The target was archease, with the sequence: MSGRGHRPLEHTADLAVELWAPDEASLLVEGARALVELLTDGAELHGSAERPVELEALDPEDRLVRWLGEVLFLASTEGFLVTDAALELAGSSLRGTMRGEPGATARLRSEIKAVTYHDLQLTRGPEGYRARVVFDV

The starting nanobody, numbered sequentially along its chain, was: QVKLEESGGGLVQAGRSLRLSCAASEHLSGIPRMGWFRQAPGKERESVAVINMEEDKKSYADSVKGRFTISRDNAKKTLYLQMNSLKPEDTAVYYCAASTRYSRGRLSWGQGTQVTVSS

Predicted complex (target, then binder):
């Protein structure tokens, strides 16, 4: 059975999210959606533009953090707010296309300084992938 | 930019051990994560072992669990891979890699060291 989603982890000292998805690529997309939702306080976005993405990472946990770091970078520096992505994962490599709303700086409501490796969790279970990511605010 | 240099590879009989070293140009405490990859001829480069520097958490590919150990010596700026009970299937070029903080960048890679395991 497949399922995907995200939710903020409430009542913690740090800002964090829980993610779940049937596969790793979908988990990365859910992570991007969760991060952008936090940055915009859940604004409705229109993914009218596409951008390429290419990254290297050491393992799936590193890939999650580095992917979310790219999403955060684009949001904070260019106002490109990711809404979806088509990602291909091979070896150390992540490649694909991001979809997002361009020039959307006015939608930002919250500041996140960094995506961290702190208490990073990524597990594969019978129901797919689950992860916990902590952000620096 | 961190520079990485592997050493310790060579020809070794199956069942024996080798220890690979990866000398870094920078203090390891400033590098969030490091790891070892290997690439056999005609195959894709694959992750072997990874260490999270801050939490000292280690992970291994299933094919090497219980046989390989990743470790570090901060004073020497060196990452290690202890490879015990070597099998011919472990024959590959072994690469050290470091994750950088630049989100759009590549990993920092060493040039590799050959490990050949004879039966």

All structures and binding outcomes described here were computed, and none was measured experimentally.

## Candidate 1: S99A

The CDR3 substitution S99A raised predicted affinity, and this candidate became the working design. Serine had rested against target L58 and hydrogen-bonded to target D62 and R66, whereas alanine only grazed L58 and R66. These losses did not explain the gain, although new hydrogen bonds elsewhere, from binder R33 to target Y117 and binder S59 to target D59, may have contributed.

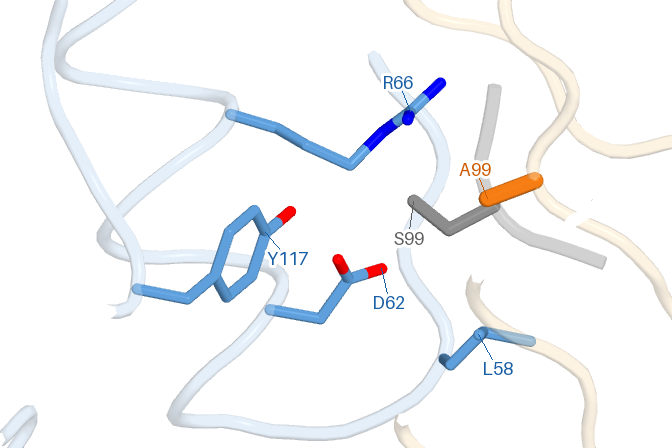
S99A is shown with the old side chain in gray, the new one in orange, and target L58, D62, R66 and Y117 in blue. In every panel, a dashed line is a polar contact in that particular model; the text follows the consensus of the predictions, so the two can differ.

## Candidate 2: S103M

With S103M in CDR3, computed binding went up, and the substitution was kept. A backbone hydrogen bond to target R66 gave way to marginal contact, and binder S59 lost its bond to target D59. The contacts offered no clear reason for the improvement.

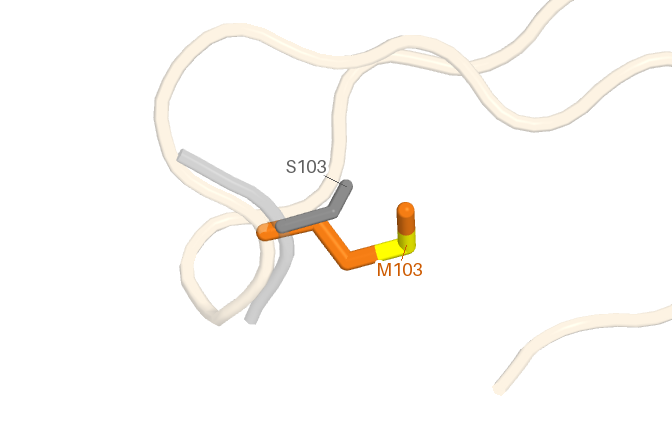
S103M is shown with no target residue near enough to draw.

## Candidate 3: V50I

V50I in CDR2 was predicted to weaken binding greatly and was discarded. Both side chains lay against target L58 and D59, but other contacts rearranged. Despite some gains, binder F37 left target S92, binder S47 lost its hydrogen bond to the target L58 backbone, and the salt bridge of binder R33 moved from target D62 to E61. The larger isoleucine may have displaced an already snug surface.

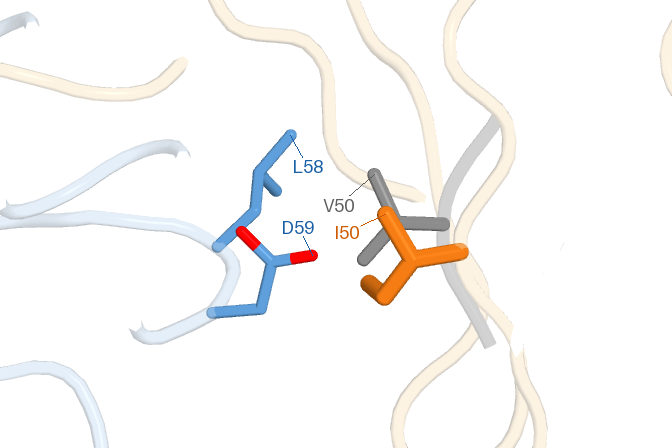
V50I is shown beside target L58 and D59.

## Candidate 4: A99P

Predicted affinity was essentially unchanged by A99P in CDR3, so alanine stayed. Proline brushed target R66 and no longer reached L58, while binder R106 gained a salt bridge to target E54. The position appeared to tolerate another compact, nonpolar residue.

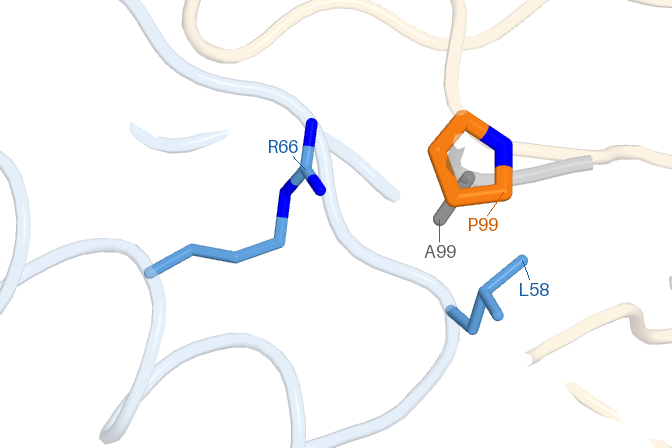
A99P is shown with target L58 and R66.

## Candidate 5: A99S

The modelled interface deteriorated sharply with the CDR3 reversion A99S, which was rejected. Serine regained packing against target L58 and a hydrogen bond to R66, while binder E55 traded contact with target Y117 for a bond to the target D119 backbone. The added hydrogen bonds may not have repaid the cost of removing water from the polar groups in this setting.

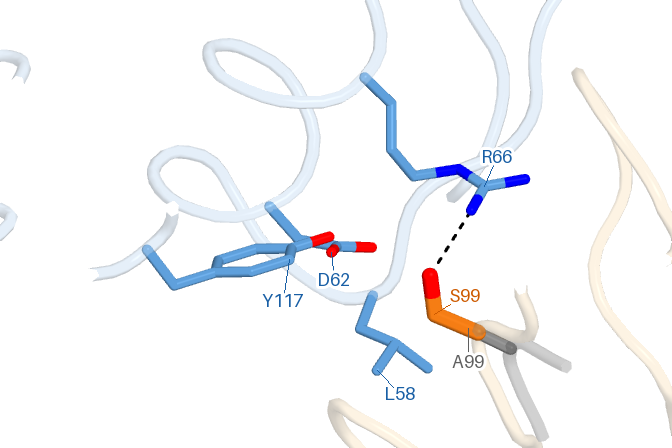
A99S is shown among target L58, D62, R66 and Y117.

## Candidate 6: N52M

Predicted affinity fell with N52M in CDR2, and asparagine was retained. Methionine settled against target Y117, which asparagine had scarcely reached. However, binder E55 lost its own contact with that ring, and the salt bridge between binder K57 and target E61 disappeared. These losses plausibly outweighed the added packing.

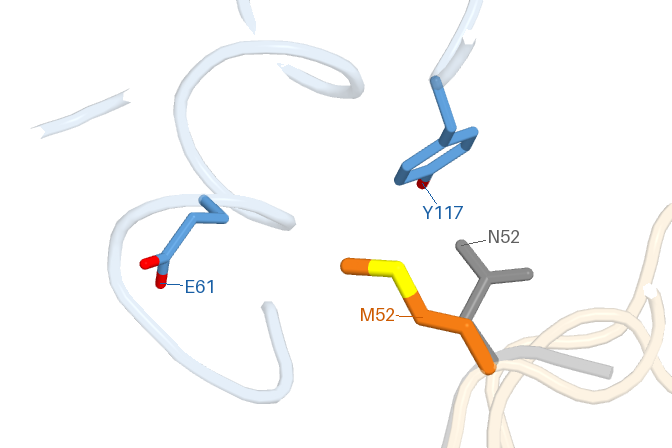
N52M is shown near target E61 and Y117.

## Candidate 7: R106Y

R106Y in CDR3 gave much lower predicted affinity and was not adopted. Tyrosine preserved the backbone hydrogen bond to target R66 but replaced the salt bridge to target E56 with simple packing. Binder E55 also lost contact with target Y117. A neutral ring probably suited the acidic strand bearing target E54 and E56 less well than a positive side chain.

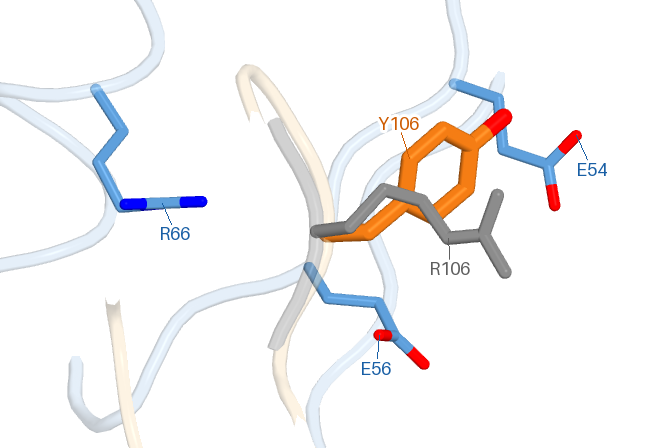
R106Y is shown with target E54, E56 and R66.

## Candidate 8: R33A, N52I and A99S

Combining R33A in CDR1, N52I in CDR2 and A99S in CDR3 left computed binding about level, and the working design stood. Shortening binder R33 removed its salt bridge to target D62 and hydrogen bond to Y117, but also took a positive charge away from target R66. Binder P32, A33 and I52 all lay against target Y117, and binder S99 hydrogen-bonded to target D62 and R66. Since A99S alone had been very costly, the other two substitutions apparently offset or removed its penalty, though their effects could not be separated.

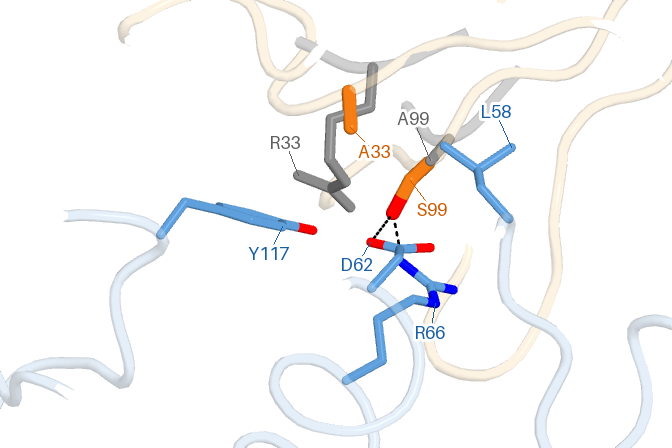
R33A and A99S are shown with target L58, D62, R66 and Y117.

## Candidate 9: N52D, A99N and R106Y

Computed binding went down when N52D in CDR2 was combined with A99N and R106Y in CDR3, and none was kept. Binder D52, like asparagine before it, only skimmed target Y117. Binder N99 made hydrogen bonds to target D62, R66 and Y117 that alanine had lacked, while Y106 again forfeited the salt bridge to target E56. R106Y was a likely contributor, given its effect alone, but the roles of the others remained unresolved.

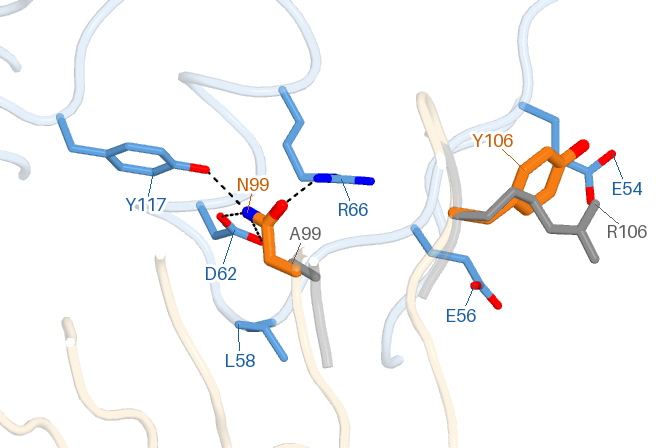
A99N and R106Y are shown with target E54, E56, L58, D62, R66 and Y117.

## Candidate 10: N52T

The CDR2 substitution N52T lowered predicted affinity and was set aside. Asparagine's faint contact with target Y117 vanished, leaving threonine without a stable partner. As with methionine, binder E55 parted from target Y117 and binder K57 lost its salt bridge to target E61, suggesting that this position mattered partly through its neighbours.

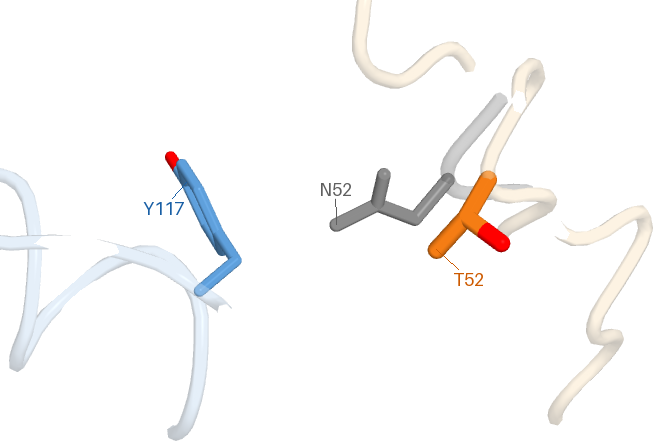
N52T is shown beside target Y117.

## Candidate 11: R33A, N52I and G105R

The modelled interface improved with R33A in CDR1, N52I in CDR2 and G105R in CDR3, and all three entered the working design. Binder P32, A33 and I52 again gathered on target Y117, and the likely repulsion between binder R33 and target R66 was gone, at the cost of the salt bridge to target D62. Binder E55 gained a hydrogen bond to target H118.

Binder R105 kept glycine's main-chain hydrogen bond to target E56, while its side chain lay against target L55 and formed a salt bridge with E70. Both nonpolar packing and better charge matching could have helped, but no substitution in this set was tested alone.

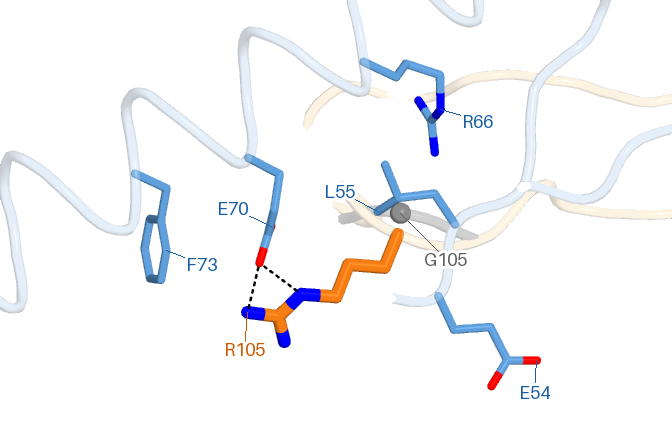
G105R is shown with target E54, L55, R66, E70 and F73.

## Candidate 12: A99L

A99L in CDR3 was predicted to weaken binding and was dropped. Leucine retained alanine's contacts with target L58 and R66 and also reached D62. Yet binder P32 and A33 came away from target Y117, and binder E55 lost its bond to target H118. The extra bulk probably disturbed the seating of the adjacent loops.

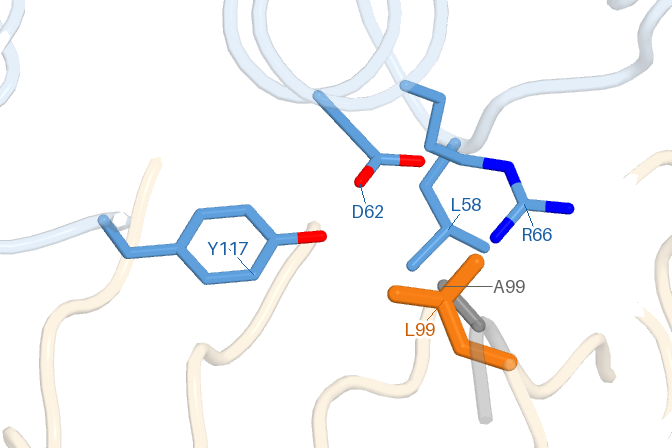
A99L is shown among target L58, D62, R66 and Y117.

## Candidate 13: A97I

Predicted affinity was lower with A97I at the base of CDR3, so alanine remained. Isoleucine turned a glancing contact with target L58 into full packing, but binder W109 lost contact with target S92. The surface around target L58 may have had little room for a larger residue.

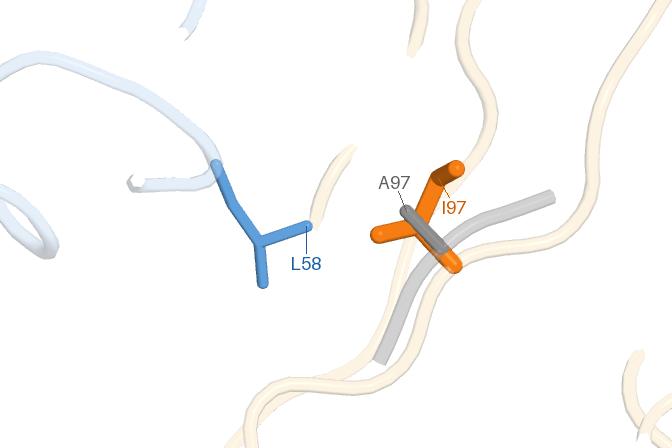
A97I is shown next to target L58.

## Candidate 14: T100E

T100E in CDR3 made no appreciable difference to computed binding and was not carried forward. Both threonine and glutamate made only slight contact with target R66. The new negative charge formed no salt bridge, consistent with a side chain peripheral to the interface.

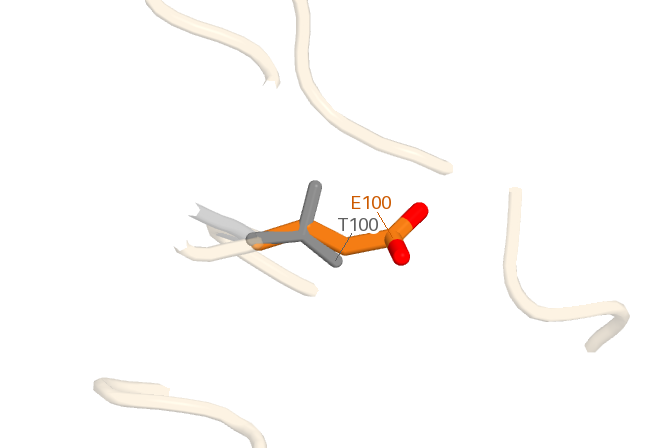
T100E is shown with no target residue within drawing distance.

## Candidate 15: A99Y

With A99Y in CDR3, the modelled interface deteriorated, and the working design was left as it was. Tyrosine stayed against target R66 but lost alanine's contact with L58. As with leucine, binder P32 and A33 left target Y117 and binder E55 lost its bond to target H118, again suggesting limited space.

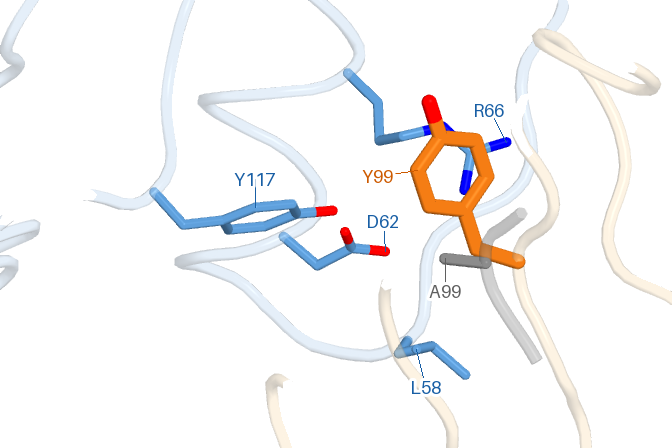
A99Y is shown with target L58, D62, R66 and Y117.

## Final design and target preferences

Candidate 11 was the best design overall, with far higher predicted affinity than the starting nanobody and a confidently modelled interface. It carried R33A, N52I, S99A, S103M and G105R.

Its sequence was: QVKLEESGGGLVQAGRSLRLSCAASEHLSGIPAMGWFRQAPGKERESVAVIIMEEDKKSYADSVKGRFTISRDNAKKTLYLQMNSLKPEDTAVYYCAAATRYMRRRLSWGQGTQVTVSS

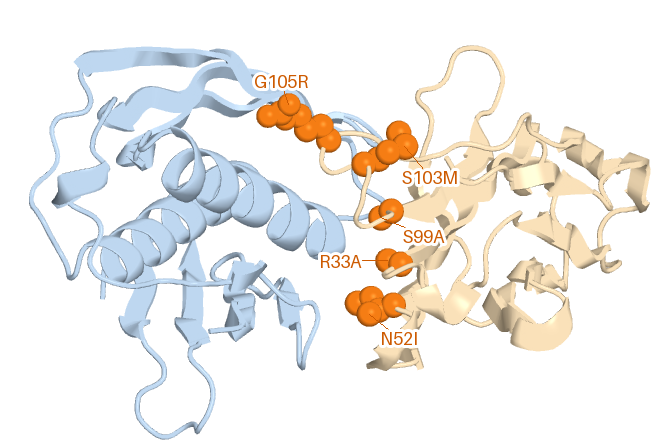
The final complex is shown with the target in pale blue, the binder in pale orange, and side chains that differ from the start as orange spheres.

The predictions favored a positively charged CDR3 facing the target's acidic residues. Binder R104 and R105 paired with target E70, and arginine was preferred to tyrosine at binder position 106, beside target E56. The loop's backbone also hydrogen-bonded to target E56 and R66. Methionine was favored over serine at binder position 103, for no evident reason.

The models also favored closely fitted nonpolar side chains around two target residues: binder F37, V50, A99 and L107 around L58, and binder P32, A33 and I52 around Y117. Polar contacts supported these patches, joining binder S47 to the target L58 backbone, binder E55 to target H118, and binder K57 to target E61.

Binder position 99 did best when compact and nonpolar. The predictions argued against extra bulk at binder positions 50, 97 and 99, against methionine or threonine as lone substitutions at 52, and generally against adding a local contact at the expense of the surrounding fit.